User: The target is mRNA interferase: MTNPFKLGEIYLVRFDPSVGKEYKKIRPGLIVQNENITSNYITVVPISSKIEHCKMPDILIERNGKNRLEFDSRIIVQQISSFDHSRFIKKIGAVSSPVLRQVRGYLRRHFLL

The starting antibody Fv, numbered sequentially along each chain, is: VH: DVQLQESGPGLVKPSQSLSLTCSVTGYSITSFVNWNWIRQFPGNKLEWMGYIDENGVTYYNPSLKNRVSITRDTSKNQFFLKLNSVTAEDTARYYCTREEKDFQYWGQGTLVTVSA VL: DIVMTQSQKFMSTSVGDRVSITCKASQNVLRFLAWYQQKPGQSPKLLIYSATKRFTGVPDRFTGSGSGTDFTLTINNMKSEDLADYFCQQLLITPYTFGAGTKLELK

Predicted complex (target, then binder):
Amino acid sequence: MTNPFKLGEIYLVRFDPSVGKEYKKIRPGLIVQNENITSNYITVVPISSKIEHCKMPDILIERNGKNRLEFDSRIIVQQISSFDHSRFIKKIGAVSSPVLRQVRGYLRRHFLL
Amino acid sequence: DVQLQESGPGLVKPSQSLSLTCSVTGYSITSFVNWNWIRQFPGNKLEWMGYIDENGVTYYNPSLKNRVSITRDTSKNQFFLKLNSVTAEDTARYYCTREEKDFQYWGQGTLVTVSA
Amino acid sequence: DIVMTQSQKFMSTSVGDRVSITCKASQNVLRFLAWYQQKPGQSPKLLIYSATKRFTGVPDRFTGSGSGTDFTLTINNMKSEDLADYFCQQLLITPYTFGAGTKLELK
């Protein structure tokens, strides 16, 4: 039908290696892919609640009703990855436009664009 | 104060289509939640039928084998269930629900009987 | 599909008892587990979400526990108004699935 993965949405994602402990590697991820691109692979940036490890260029994000994160978190822009769509388990929320703009800004710097 | 109310014909003949409306008040159906249809058979078994999300993207229970469609009218704040080619086995109480991240908030339910 | 198993269909109990209702998932559902109460002629009503969190207005005698695959709803000091059907639901992976329910009855 339509592409279910929208730019700025947050999904629970299986980030494992694929061994029998894969459920322990399920974490939030932020969709950073152009929703007009049709692919089996979806580009995502991990989100971690371990904000004590925050460092440049991580982006701090407070939990709210839109992102539906359980904890205040950091967006780990440097760990941008592309995964098969089957790893994307459940949409849980979305980030605001200002947060998405911050993420895109760091990605430009990261890739020297 | 969110309310969900199901409406539609209570009696449907075999091989026809079942059509139901969920009217939502106190909350916009374009807000970030999933809008579900769930049915309860005689004997109390519950079956999730599908949902439509805030962007109009649909997900269906594969057990319904493409007989189901869920649509919406955002201007009326309503979403709809259509179930094709019904049989007596589709007799159930049909609920519309608002799905938060990890629970359902239920409508009143409407009984639909499929009988000749 | 993730199968949700409530092994006891009926439980006989008395007012004041401690009652524990179990629900097992065939796969890890993390904490995406809800418990509902349903009385005759009514729609299901949410008791517990995120496996352990009581919904607003639910008495504290209702306690949810567990994560992953094994979940329990506990009613401490059971009251006559608690006689109902109880269902678990997983909401992690579509199709969402329910347990077959557990009916509490008076001895």

Reply: All structures and outcomes here are computed predictions, and none has been confirmed by experiment.

User: The first step is VL L92I. The leucine rests against target I89. What happens?

Reply: The variant is predicted to bind far worse, with no reliable pose. Isoleucine is also hydrophobic but branches closer to the backbone, so shape may matter here.

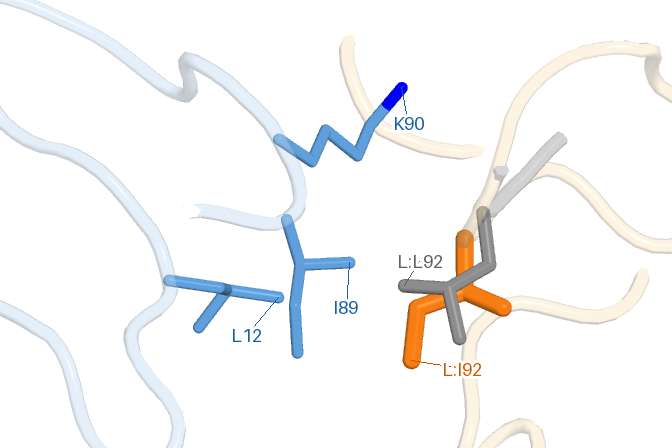
VL L92I, with the old side chain gray, the new one orange, and target L12, I89 and K90 blue. These views use one predicted model apiece and draw its polar contacts as dashes; a bond that most other predictions lack is treated as absent in the text.

User: Next door, VL I93 only grazes target I89. What about I93W?

Reply: Predicted binding is about the same, so isoleucine stays. Tryptophan lies against target I26 and I89, but the added contact brings no clear benefit.

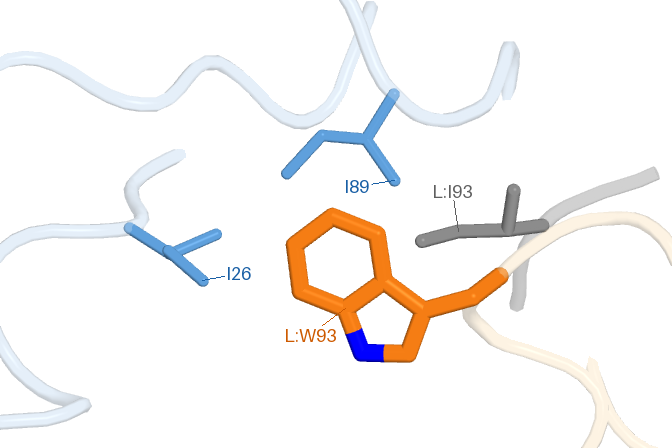
VL I93W beside target I26 and I89.

User: VH E99 forms a salt bridge with target K90. How does E99L fare?

Reply: It is predicted to bind far worse, and the antibody cannot be placed with confidence. Leucine probably leaves the lysine's positive charge without a partner.

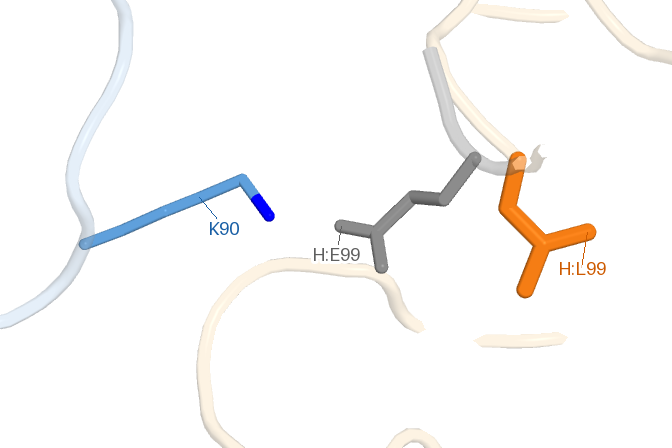
VH E99L overlaid on the earlier pose, with target K90.

User: What if VL L92, against target I89, gets the edit L92D?

Reply: Far worse binding is predicted, with no dependable arrangement of the complex. A short, charged side chain is likely a poor neighbor for the target's isoleucine.

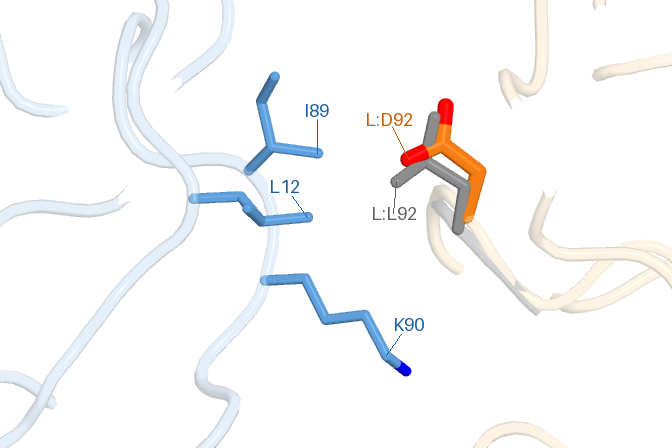
VL L92D overlaid on the earlier pose, with target L12, I89 and K90.

User: VH E54 makes a salt bridge with target K91 and sits near target E9. What does E54N do?

Reply: This one is predicted to bind better and becomes the best design so far. Asparagine hydrogen-bonds to target K91, while VH F32 stops packing against target R68. The neutral amide plausibly removes repulsion from target E9 while keeping a polar link to the lysine.

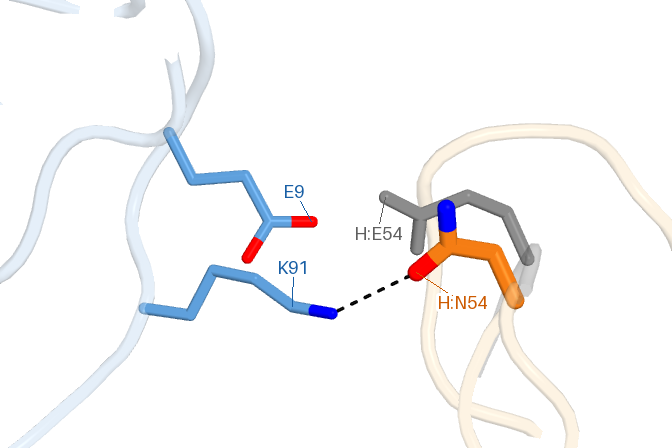
VH E54N with target E9 and K91.

User: On that design, how does VL L92E do in place of the leucine touching target I89?

Reply: It is predicted to bind far worse, and no trustworthy pose emerges. Glutamate reaches farther than aspartate, but presumably cannot replace the nonpolar contact either.

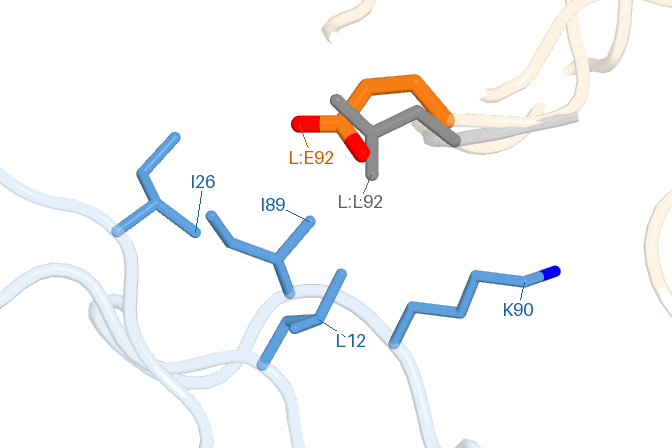
VL L92E overlaid on the earlier pose, with target L12, I26, I89 and K90.

User: VL L30 leans on target I26. What about L30I?

Reply: Predicted binding is essentially unchanged, and leucine is retained. Isoleucine meets the same target residue, suggesting that either hydrophobic shape serves.

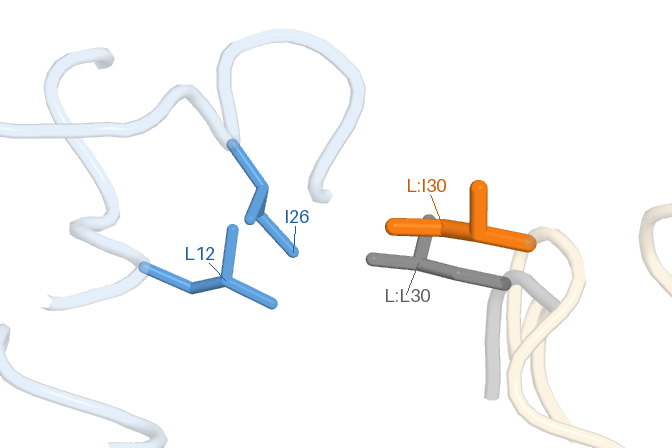
VL L30I near target L12 and I26.

User: The next step is VH E99Y, replacing the glutamate paired with target K90. What is the result?

Reply: The prediction is far worse binding, with the pose left uncertain. Tyrosine can hydrogen-bond, but it is bulky and, like leucine, uncharged. Both results point to a need for the salt bridge.

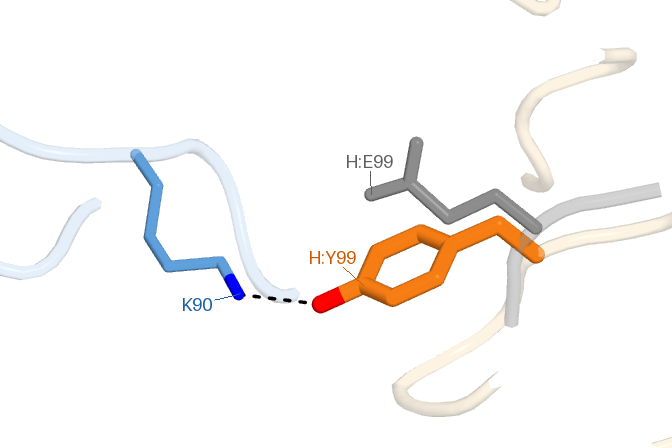
VH E99Y with target K90.

User: VH K101 hydrogen-bonds to the backbone of target R68, bonds through its own backbone to target K90, and touches target I92. How does K101R compare?

Reply: It is predicted to bind better, so it joins VH E54N in the best design so far. Arginine keeps the bond to target R68 and also packs against that residue, though the other contacts drop away. Elsewhere, VL K53 now lies near the similarly charged target R63. The gain may come from arginine's broad, flat end fitting the target loop more closely.

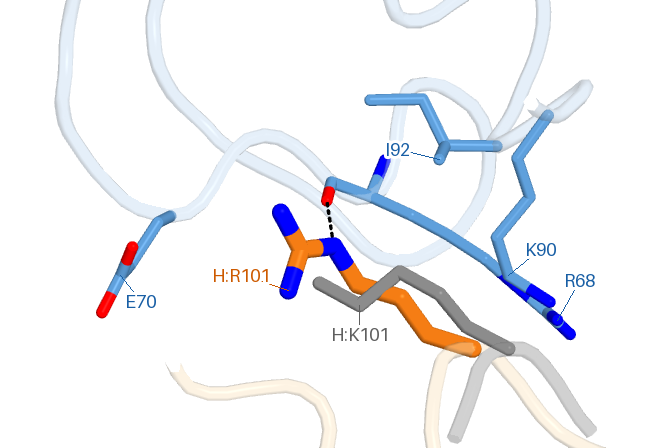
VH K101R among target R68, E70, K90 and I92.

User: With VL K53 close to target R63, what does K53M do?

Reply: It makes little difference to predicted binding and is not carried forward. Methionine has no consistent contact with the target, and removing the positive charge brings no gain, so any repulsion was probably minor.

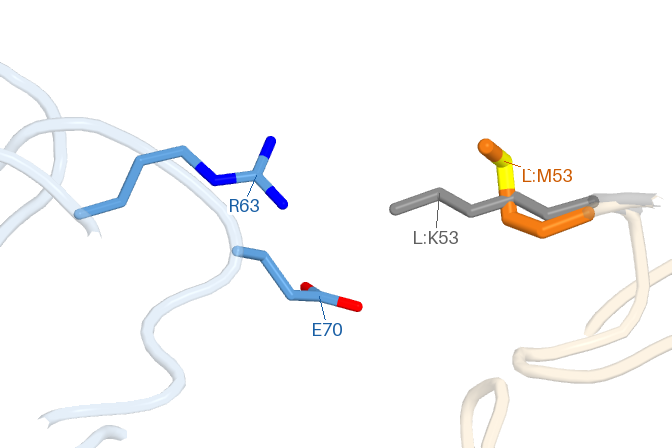
VL K53M with target R63 and E70.

User: VL L92 still contacts target I89. How does L92D fare on the present design?

Reply: Again it is predicted to bind far worse, without a credible pose. The VH improvements apparently cannot make up for losing this leucine.

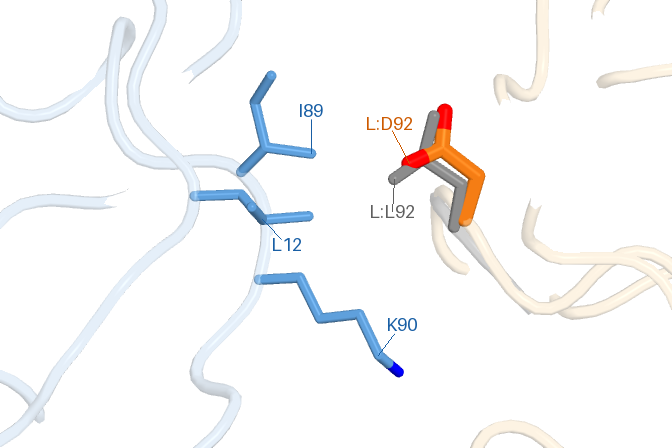
VL L92D superimposed on the preceding design's pose, with target L12, I89 and K90.

User: The backbone of VL L91 hydrogen-bonds to target K90. What about L91F?

Reply: Worse binding is predicted, although that bond survives. VH F32 trades contact with target K91 for target K66, VH R101 gains a salt bridge to target E70, and VL K53 is no longer near target R63. The larger ring may be nudging the interface out of its preferred fit.

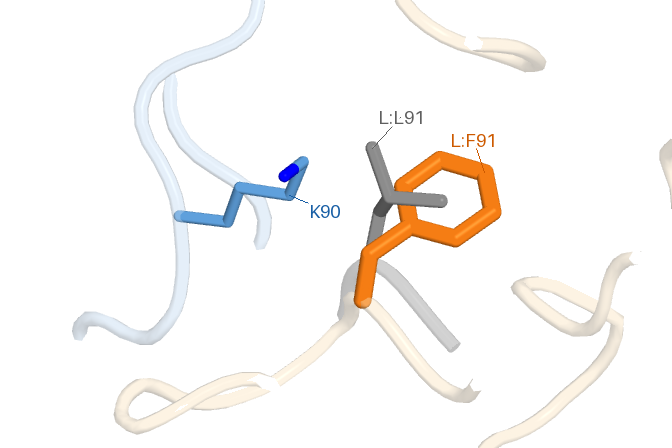
VL L91F with target K90.

User: VH F32 sits against target E9, K91 and G93, and its backbone bonds to target R68. What follows from F32E?

Reply: The design is predicted to bind far worse and has no reliable placement. The edit likely sacrifices the ring's broad packing surface while bringing a negative charge close to target E9.

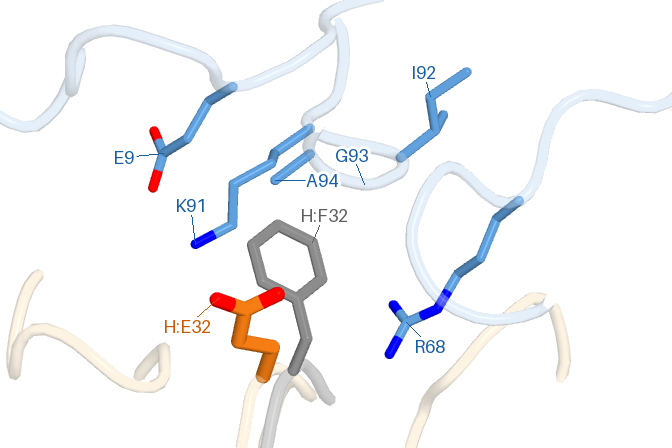
VH F32E among target E9, R68, K91, I92, G93 and A94.

User: Back at VL L91, with its backbone bond to target K90, how does L91Y do?

Reply: It is predicted to bind worse. The bond persists, and VL K53 again loses its proximity to target R63. These contacts do not explain the decline, but both aromatic results suggest limited room.

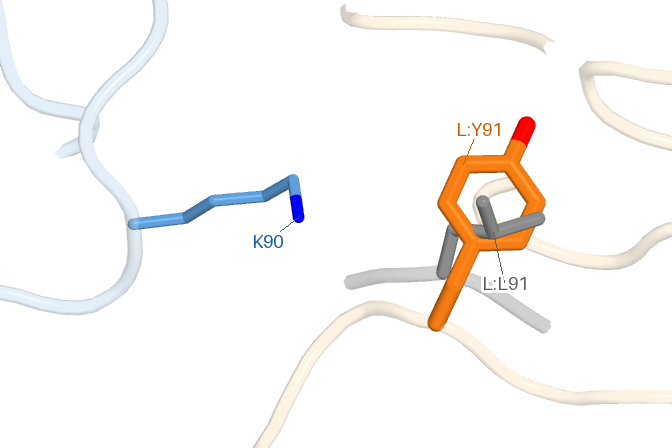
VL L91Y with target K90.

User: VH R101 lies against target R68 and bonds to its backbone. What does R101P do?

Reply: Proline is predicted to bind worse. It touches target R68 and I92 and makes a backbone bond to target K90, while VH F32 gains contact with target I92 and VL R31 with target E70. Losing the hydrogen bond to target R68, or stiffening CDR-H3, may outweigh those additions.

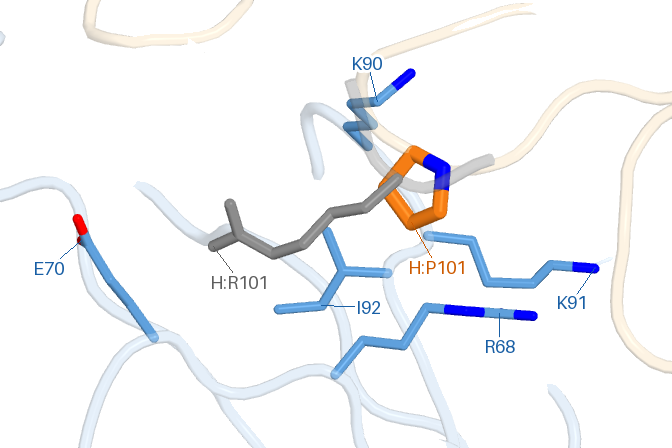
VH R101P among target R68, E70, K90, K91 and I92.

User: VL F32 presses against target L12 and K90. What about F32I?

Reply: The prediction is worse binding. Isoleucine loses target L12 and only brushes target K90, probably because it lacks the ring's reach.

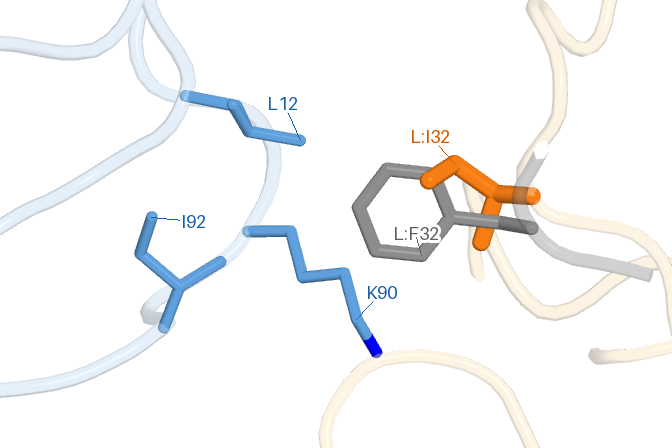
VL F32I near target L12, K90 and I92.

User: How does VL L30D fare, where leucine touches target I26?

Reply: It is predicted to bind worse. Aspartate makes no lasting target contact. Elsewhere, VH R101 pairs with target E70 and VH F32 loses target K91. Since isoleucine is tolerated here, the missing hydrophobic contact is the likely cause.

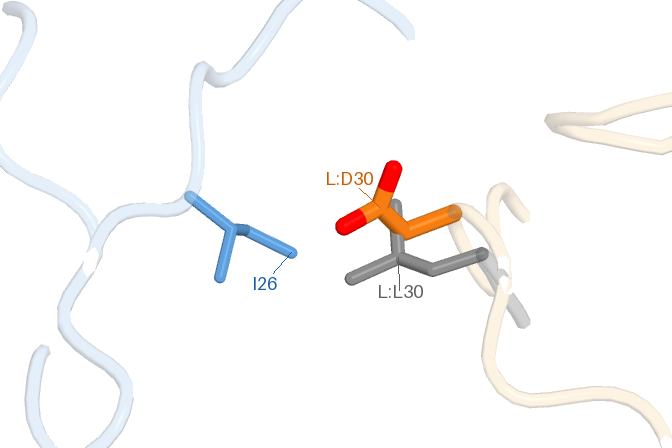
VL L30D with target I26.

User: VL I93 still makes only glancing contact with target I89. What does I93Y do?

Reply: Tyrosine is predicted to bind better, and the edit is kept. Its ring rests on target I89, and it hydrogen-bonds to target R14. Tryptophan added packing without a gain, albeit on an earlier design, so the polar bond may be what counts.

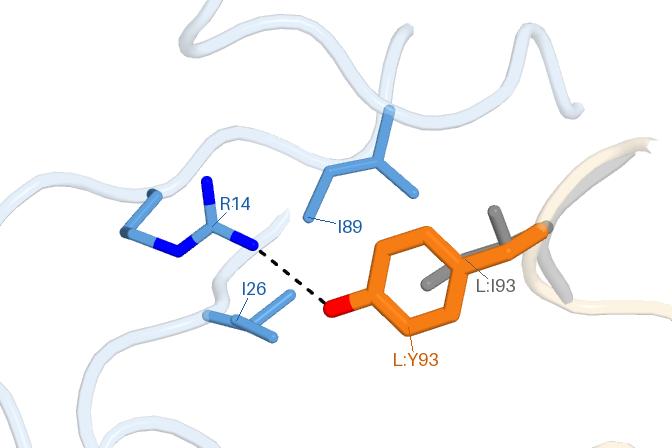
VL I93Y with target R14, I26 and I89.

User: Which design is best overall?

Reply: The one combining VH E54N, VH K101R and VL I93Y. It is predicted to bind far better than the start, with a confidently modelled interface: VH: DVQLQESGPGLVKPSQSLSLTCSVTGYSITSFVNWNWIRQFPGNKLEWMGYIDNNGVTYYNPSLKNRVSITRDTSKNQFFLKLNSVTAEDTARYYCTREERDFQYWGQGTLVTVSA VL: DIVMTQSQKFMSTSVGDRVSITCKASQNVLRFLAWYQQKPGQSPKLLIYSATKRFTGVPDRFTGSGSGTDFTLTINNMKSEDLADYFCQQLLYTPYTFGAGTKLELK

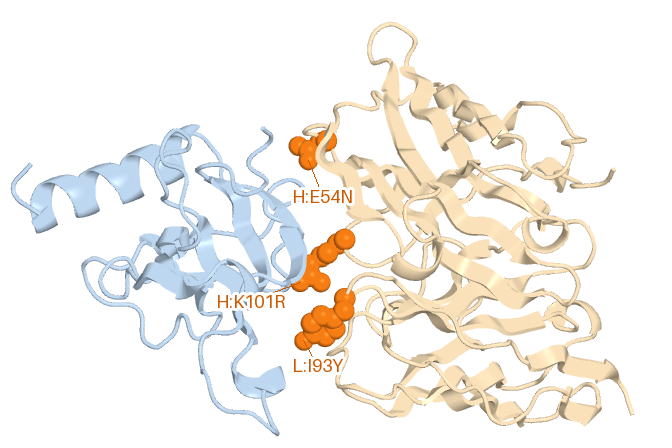
The whole final complex, with the target pale blue, the binder pale orange, and side chains that differ from the start as orange spheres.

User: What does this target want from a binder?

Reply: The predictions favor acidic partners for its basic residues: VH E99 for target K90, VH D53 for target K91 and VH E100 for target R68, though only the first is probed by edits. Target K90 also hydrogen-bonds to VL Y96 and the backbones of VL L91 and VH R101.

Around these, they favor phenylalanine at VH 32 and VL 32, leucine at VL 92, and leucine or isoleucine at VL 30. The modelled gains come from a neutral amide at VH 54 near target E9, arginine at VH 101 against target R68, and tyrosine at VL 93 reaching target R14.

They disfavor removing the charge at VH 99, putting acids at VH 32, VL 30 or VL 92, aromatic rings at VL 91, and proline at VH 101. Hydrophobicity alone appears insufficient: isoleucine is expected to weaken binding at both VL 32 and VL 92, where shape seems to matter too.